The target is a DUF2384 domain-containing protein from Hyphomicrobiales. Its binding site is formed by helices and an adjoining loop, and the binder is a 65-residue helical minibinder.

Target sequence: MSNLARKQTADNLRGRAGILAEAEAAALSGSALRLAPSRVKAALAPHFDANEIESVVAPHRTLQRRVARGEALTEDESDRAVRLARIADHAERVFGDSDKAGRWLRKPVPALHGRTPVELLQTETGARKVEDELIRIDHGIFG

Starting binder sequence: SEELERIQSDRLYYLSVKYDILGGDEETKQQIIALIREMRPDLARELIRIYALSEEAADFFISKV

This is the structural model for those sequences.
């Protein structure tokens, strides 16, 4: 991996952390969260491709339109982006490595009935199941 | 049986995750080797490829089947 690619990945991961911090602050203050589409795309790029982002956050045409017009995502779209960011962040903490986390997100998991974590992130319930599995892995290894 | 193979599959998954997280600890390595030697060889090879988080780990364990 080139030095430029490493810098870009580090910048993207810092942007993800910033989005998660903003989401927490908004929740604790009762404020609306409305994220810029370009921030979301950059923050999620280390672990999610465009199709995965578009299937969860907002359709392709909607994202393109918002970027072109400088419009923020809606609250609901922003919450779905935070869902992806939170799961990626959690997986990285459990596995201690961004590449390991990314690979795990795409592998069938028996406790998830053979589905991949990425597939389950389409819904809040699916994401909760993915988080439960990450918690089990974390506690099973260190408990 | 199908039930035995499900139990073996679940156990191999969690041991593979543990092995990767712990950085290749010897105890977990030996548990995986013992398990895959009890499994049907084609199933063991298939699941090792699916569950291993690295090519190096997959190659090593497949060599032990």
């Amino acid at each position: 991996m080139s030095n430029l690619a490493r810098k870009q990945t580090a910048d993207n991961l810092r942007g993800r952390a910033g989005i998660l911090a903003e989401a927490e602050a908004a929740a604790l203050s009762g404020s609306a969260l409305r994220l810029a589409p370009s921030r979301v795309k950059a923050a999620l790029a280390p672990h999610f491709d465009a199709n995965e982002i578009e299937s969860v956050v907002a359709p392709h045409r909607t994202l393109q339109r918002r970027v072109a017009r400088g419009e923020a995502l809606t609250e609901d779209e922003s919450d779905r982006a935070v869902r992806l960011a939170r799961i990626a962040d959690h997986a990285e903490r459990v596995f201690g490595d961004s590449d390991k986390a990314g690979r795990w997100l795409r592998k069938p998991v028996p406790a998830l009935h053979g589905r991949t974590p990425v597939e389950l992130l389409q819904t809040e319930t699916g994401a909760r199941k993915v988080e439960d599995e990450l918690i089990r892995i974390d506690h099973g290894i260190f408990g | 049986s199908e039930e035995l193979e499900r139990i073996q599959s679940d156990r191999l998954y969690y041991l593979s995750v543990k092995y990767d997280i712990l950085g290749g600890d010897e105890e977990t390595k030996q548990q995986i080797i013992a398990l895959i030697r009890e499994m049907r060889p084609d199933l063991a090879r298939e699941l090792i490829r699916i569950y291993a988080l690295s090519e190096e780990a997959a190659d090593f364990f497949i060599s032990k089947v």

The target's helices contribute the nonpolar V94, F95, W104, I137 and I141 and the charged K100, R103, E133 and R136, while the loop contributes K107 through A111. The starting binder meets this surface with helix 1, the end of helix 3 and the loop that follows. All structures and binding effects described here are predicted by computation, not measured. Each mutant is made from, and compared with, the best design so far, called the parent sequence.

## Mutant 1: D10→T

Binder D10, in helix 1, grazes target P110. Applied to this binder, D10→T is predicted to be beneficial for binding, and it is carried forward. Threonine touches P110 just as lightly, so the contacts do not explain the gain. Removing a charge beside the nonpolar proline ring may help.

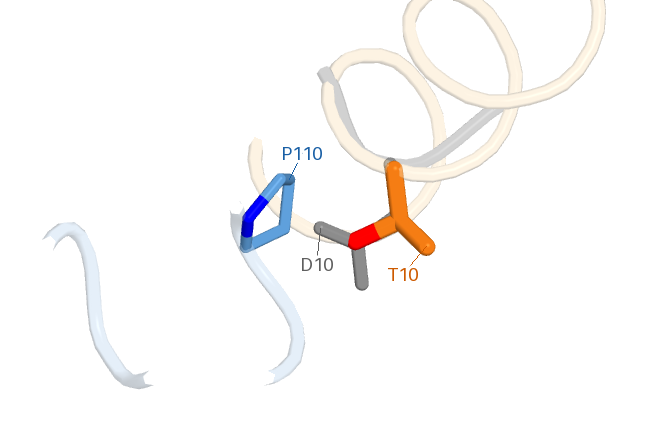
D10→T near target P110, with the old side chain in gray, the new one in orange and the target in blue. Here and below, any dashes link polar atoms that lie close in one sampled model; the text counts only contacts that most of the models share.

## Mutant 2: S9→E

Binder S9, also in helix 1, has no lasting contact with the target. All told, the S9→E mutant is predicted to bind more strongly, and it becomes the parent sequence. Glutamate makes no lasting contact either, but binder Y51 now rests against target P108. Any benefit is probably indirect, perhaps through glutamate's greater preference for helices.

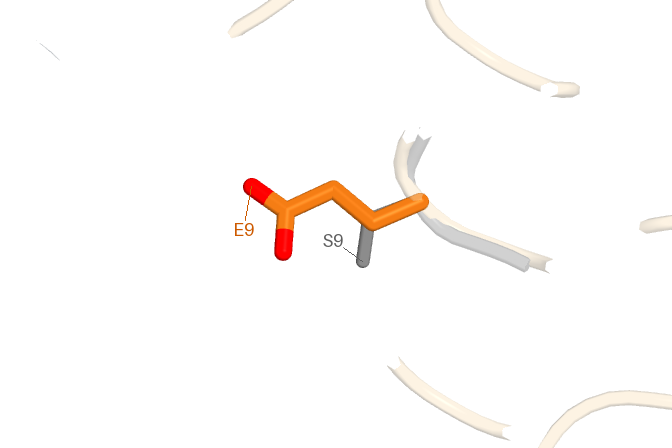
S9→E, with no target residue near enough to draw.

## Mutant 3: V17→S

Binder V17, in helix 1, sits against target F95 and I137. With V17→S, the binder ranks far below the parent sequence in predicted binding, and the mutation is dropped. Serine loses F95 and only brushes I137, and binder Y51 leaves target P108. A small polar side chain probably covers this hydrophobic patch poorly.

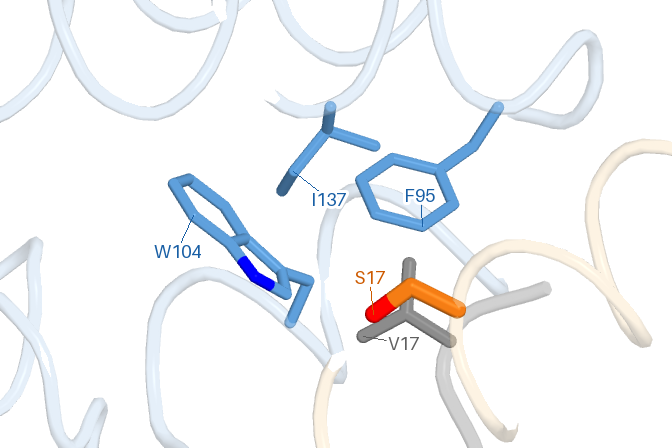
V17→S with target F95, W104 and I137.

## Mutant 4: L22→F and I50→L

Binder L22, in helix 1, lightly touches target I141. Binder I50, in helix 3, lies against target P108 and forms a backbone hydrogen bond with K107. Together, the mutations are predicted to destabilize the complex greatly, and neither is kept.

F22 gains packing against target I141 and F142, and L50 retains P108. However, the bond to K107 disappears, as does the packing of binder D20 against target K100 and of binder Y51 against P108. The larger ring or the reshaped aliphatic side chain may shift the binder, but their effects cannot be separated.

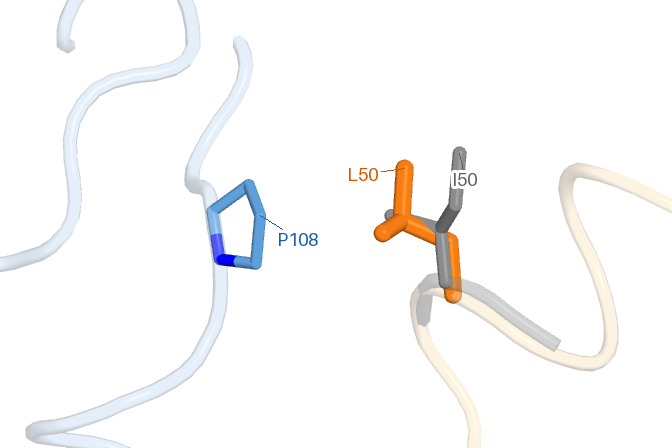
I50→L with target P108.

## Mutant 5: Y14→W and L22→A

Binder Y14, in helix 1, lies against target E133 and hydrogen-bonds to it, while binder L22 skims target I141. After Y14→W and L22→A, the binder is expected to bind more loosely, so the parent sequence stands. Tryptophan reaches target R136, I137 and F142 but gives up E133. Alanine makes no lasting contact, and binder I50 loses its backbone bond to target K107. The new packing may not repay the lost hydrogen bonds, although either mutation could be responsible.

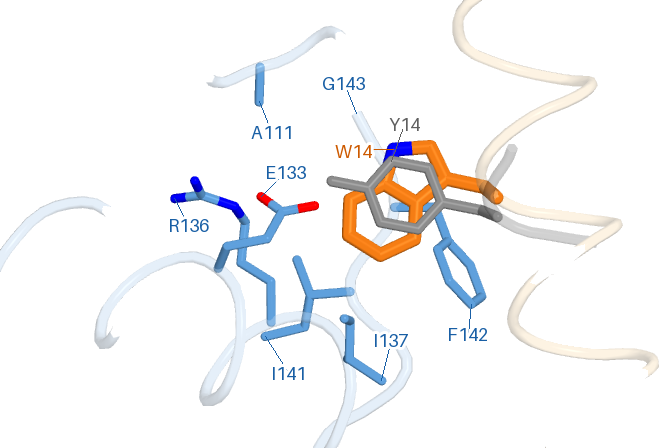
Y14→W with nearby target residues, including E133, R136, I137 and F142.

## Mutant 6: K18→R and L53→P

Binder K18, in helix 1, rests on target I141. Binder L53, in the loop after helix 3, contacts target K107 and forms a backbone hydrogen bond with R103. Set against the parent sequence, the computed affinity of this mutant comes out far ahead, and both mutations are carried forward.

R18 still rests on I141, whereas P53 only grazes R103 and K107. The backbone bond to K107 passes from binder I50 to Y51. These modest changes do not readily explain so large a gain. Proline may stiffen the loop in a favorable shape, or arginine may cover I141 better, but neither is tested alone.

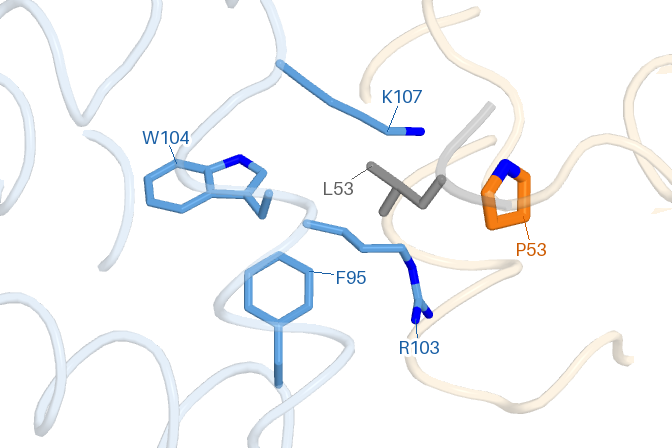
L53→P with target F95, R103, W104 and K107.

## Mutant 7: S16→A

Binder S16 lies in helix 1 without a persistent target contact. S16→A is predicted to be neutral for binding and is not retained. Alanine does not engage the target either, and its usual preference for helices brings no evident advantage here.

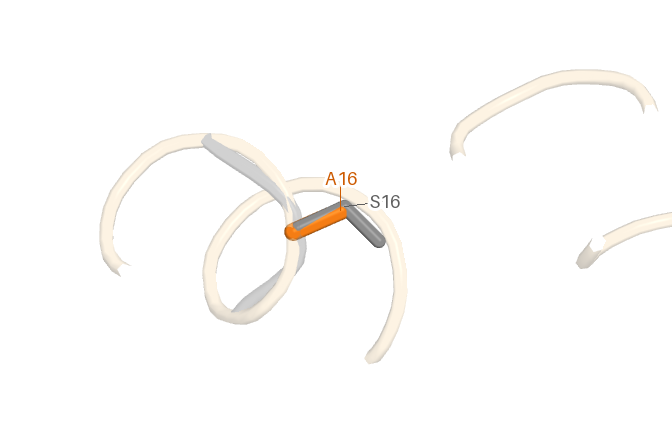
S16→A, with no target residue close enough to show.

## Mutant 8: E46→K

Binder E46, in helix 3, has no regular partner on the target. Overall, the E46→K mutant is modelled as binding about the same, and the parent sequence stays. Lysine also finds no partner, which may be why the charge reversal is tolerated. A backbone hydrogen bond appears between binder P53 and target R103, without apparent benefit.

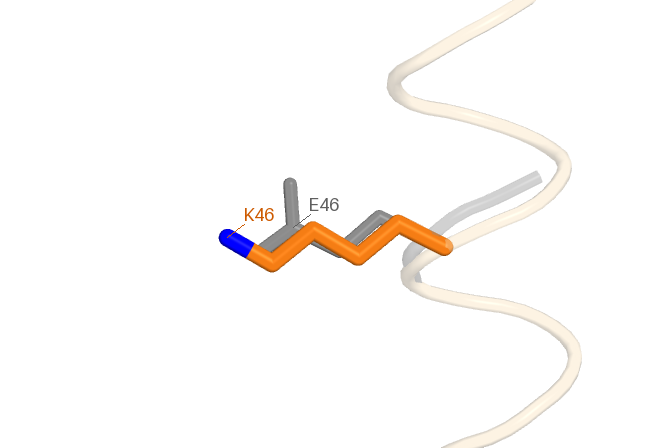
E46→K, with no target residue within drawing range.

## Mutant 9: Y13→M

Binder Y13, in helix 1, hydrogen-bonds to target W104 and E133 and lies against V109 and P110. With Y13→M, predicted binding ranks far below that of the parent sequence, and the mutation is discarded. The mutant cannot be placed reliably on the target, so its contacts are unknown. Methionine lacks both the ring and the hydroxyl, which probably let tyrosine link the target's loop and helices.

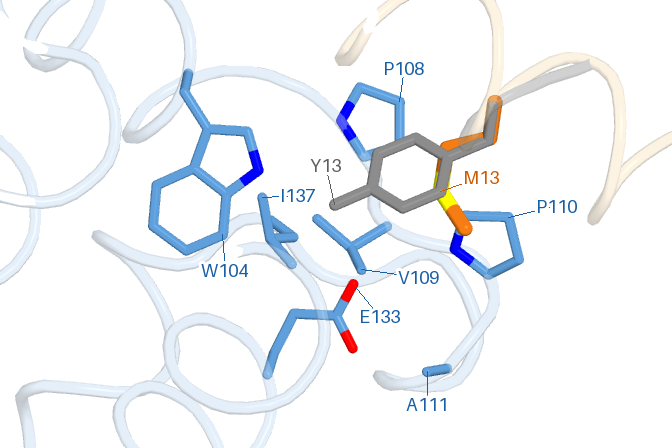
Y13→M laid onto the pose of the parent sequence, with target residues including W104, V109, P110 and E133.

## Mutant 10: Q30→E

Binder Q30, in helix 2, makes no sustained contact with the target. Q30→E leaves the predicted stability of the complex essentially unchanged and is not adopted. Glutamate likewise stays clear of the target, so its charge is probably too remote to matter.

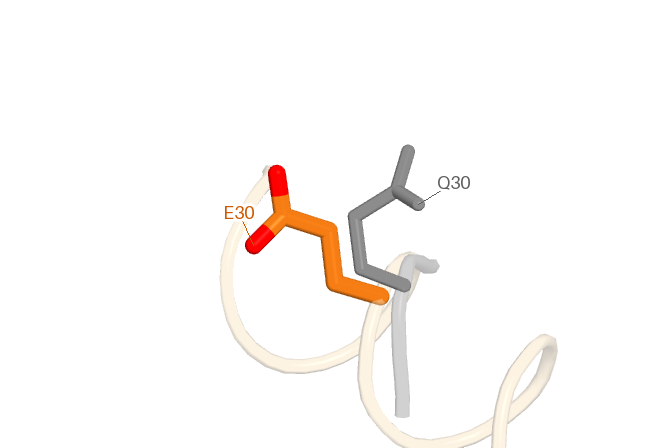
Q30→E, with no target residue near enough to appear.

## Mutant 11: I36→V and E38→K

Binder I36 and E38 both lie in helix 2, off the interface. After I36→V and E38→K, the binder is expected to bind much as before, and neither mutation is kept. The new side chains also lack target contacts, consistent with helix 2 having little direct role in binding.

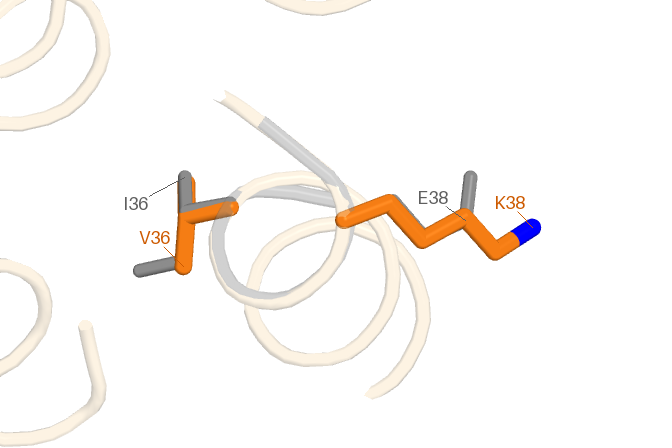
I36→V and E38→K, with no target residue close enough to draw.

## Mutant 12: R11→S and A34→E

Neither binder R11, in helix 1, nor A34, in helix 2, holds a contact with the target. The computed affinity of this mutant comes out about even with the parent sequence, which is retained. S11 and E34 remain off the interface. The backbone bond between binder P53 and target R103 appears again, still with no evident gain.

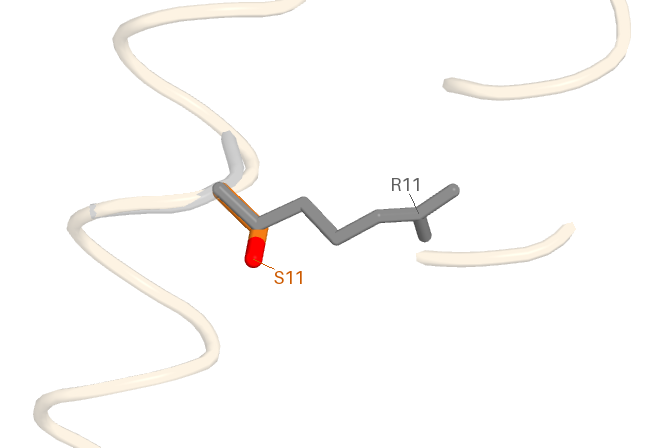
R11→S, with no target residue near enough to show.

## Mutant 13: D20→S

Binder D20, in helix 1, forms a salt bridge with target R103, and it meets target K100 through packing and a backbone hydrogen bond. D20→S is predicted to be detrimental to binding and is dropped. Serine keeps the backbone bond but loses the salt bridge and the packing, and the bond to target K107 moves from binder Y51 back to I50. A carboxylate probably suits this positively charged part of the site better than a short, neutral side chain.

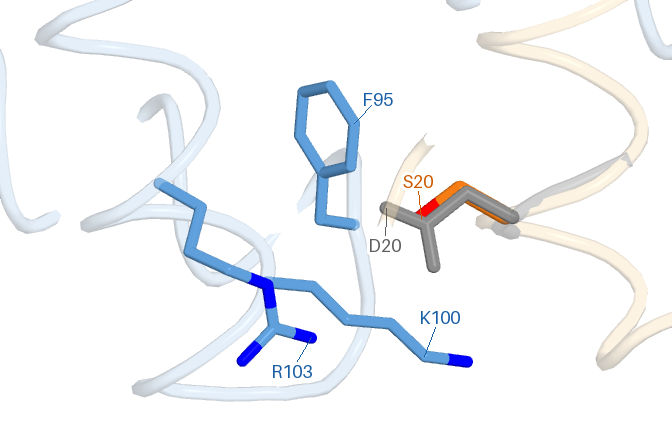
D20→S with target F95, K100 and R103.

## Mutant 14: I36→V

Binder I36, which has no lasting target contact, is now mutated alone. On balance, the I36→V mutant is predicted to bind no differently, and it is set aside. Valine stays off the interface, and binder P53 gains its backbone bond to target R103. As in mutant 11, helix 2 appears to tolerate the smaller side chain.

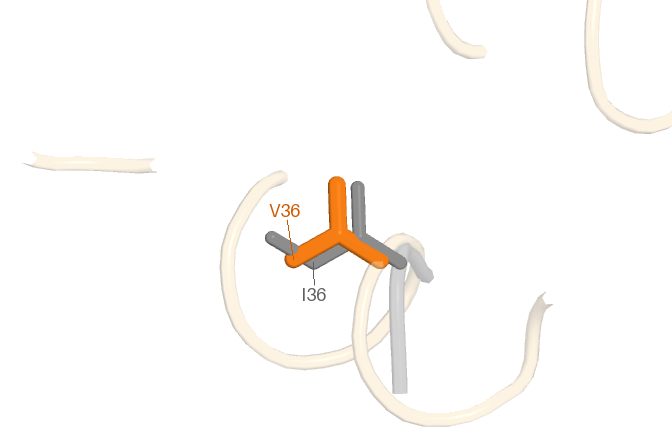
I36→V, with no target residue in range to be drawn.

## Mutant 15: Y14→L and I50→M

In the parent sequence, binder Y14 hydrogen-bonds to target E133 and lies against E133 and I137, while binder I50 rests on target P108. With Y14→L and I50→M, the binder ranks lower in predicted binding, and both mutations are dropped.

Leucine only brushes E133, methionine keeps P108, and binder Y13 gains packing against E133. Both mutants that replace Y14 lose its hydrogen bond and fare worse, which suggests that the hydroxyl matters. Each carries a second mutation, however, so this remains an inference.

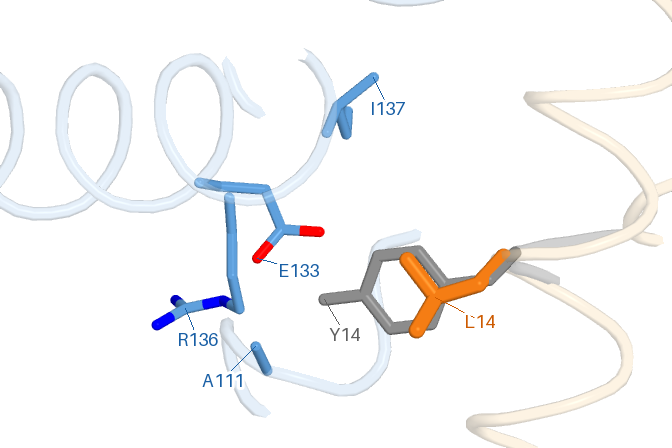
Y14→L with target A111, E133, R136 and I137.

## Mutant 16: T10→V

Binder T10, introduced in mutant 1, lightly touches target P110. T10→V leaves the modelled complex about as stable as before, and threonine stays. Valine, similar in shape but without a hydroxyl, makes the same glancing contact. The earlier gain therefore probably reflects the removal of aspartate or the branched shape, rather than hydrogen bonding by threonine.

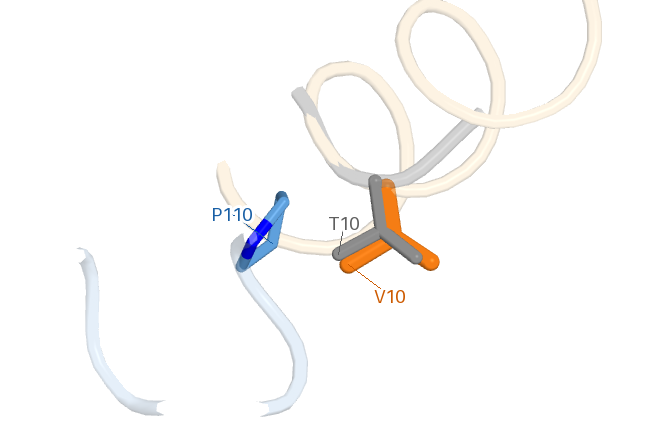
T10→V with target P110.

## Mutant 17: K29→E and A34→E

Binder K29 and A34 sit in helix 2 and do not engage the target. After K29→E and A34→E, binding is expected to stay about the same, and the parent sequence is unchanged. Neither glutamate finds a target partner, although binder P53 again forms a backbone bond with target R103. Extra negative charge on this helix seems to matter little.

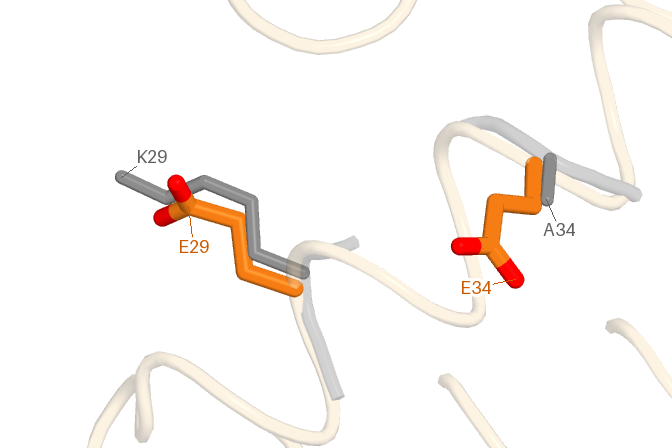
K29→E and A34→E, with no target residue close enough to appear.

## Mutant 18: V17→Y

Binder V17 still nestles against target F95 and I137. Set against the parent sequence, the predicted affinity of the V17→Y mutant comes out far behind, and valine is kept. No dependable bound arrangement emerges, so new contacts cannot be assigned. Tyrosine is probably too bulky for the space. Together with V17→S, this suggests a need for a compact, nonpolar side chain.

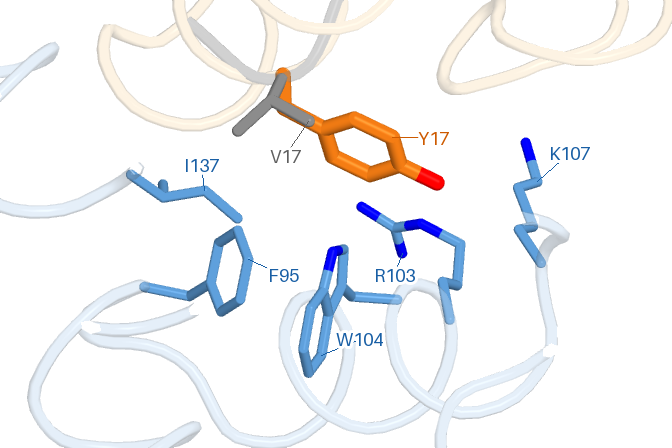
V17→Y with target F95, R103, W104, K107 and I137.

## The final design

The best design overall is mutant 6, which carries S9→E, D10→T, K18→R and L53→P. It is predicted to bind far better than the starting binder, and its interface is modelled with confidence.

Final binder sequence: SEELERIQETRLYYLSVRYDILGGDEETKQQIIALIREMRPDLARELIRIYAPSEEAADFFISKV

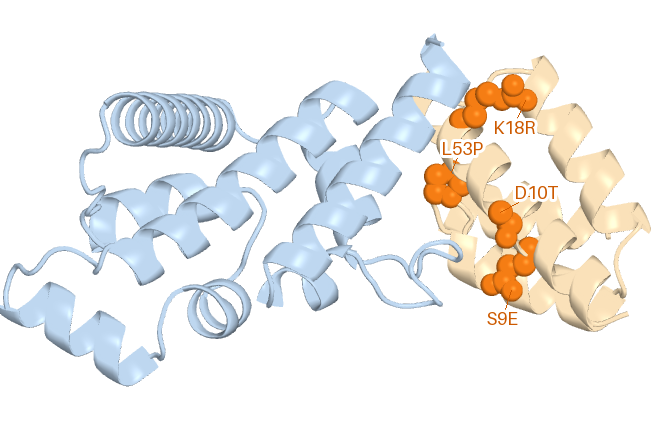
The final complex, with the target in pale blue, the binder in pale orange and the side chains that differ from the start as orange spheres.

## What the target wants from a binder

The predictions favor an interface carried mainly by binder helix 1. Tyrosine at position 13 hydrogen-bonds to target W104 and E133 while covering V109 and P110, and tyrosine also appears preferable at 14, where it bonds to E133. Position 17 favors a compact hydrophobic side chain against target F95 and I137, and position 20 an acidic one beside target K100 and R103. Binder I21, never varied, covers target F95 and I141. At the end of helix 3, binder I50 and Y51 lie against the prolines of the target loop, and Y51 and A52 form backbone bonds with K107.

Around this core, the predictions favor glutamate at binder position 9, threonine or valine at 10, and R18 together with P53. The mutations tried in helix 2 and at positions 11, 16 and 46 make little difference. The predictions argue against methionine at 13, a small polar or bulky aromatic residue at 17, and loss of the charge at 20. They also disfavor the paired mutations tried at 14, 22 and 50, even those that add hydrophobic contacts, possibly because each pair gives up an existing hydrogen bond.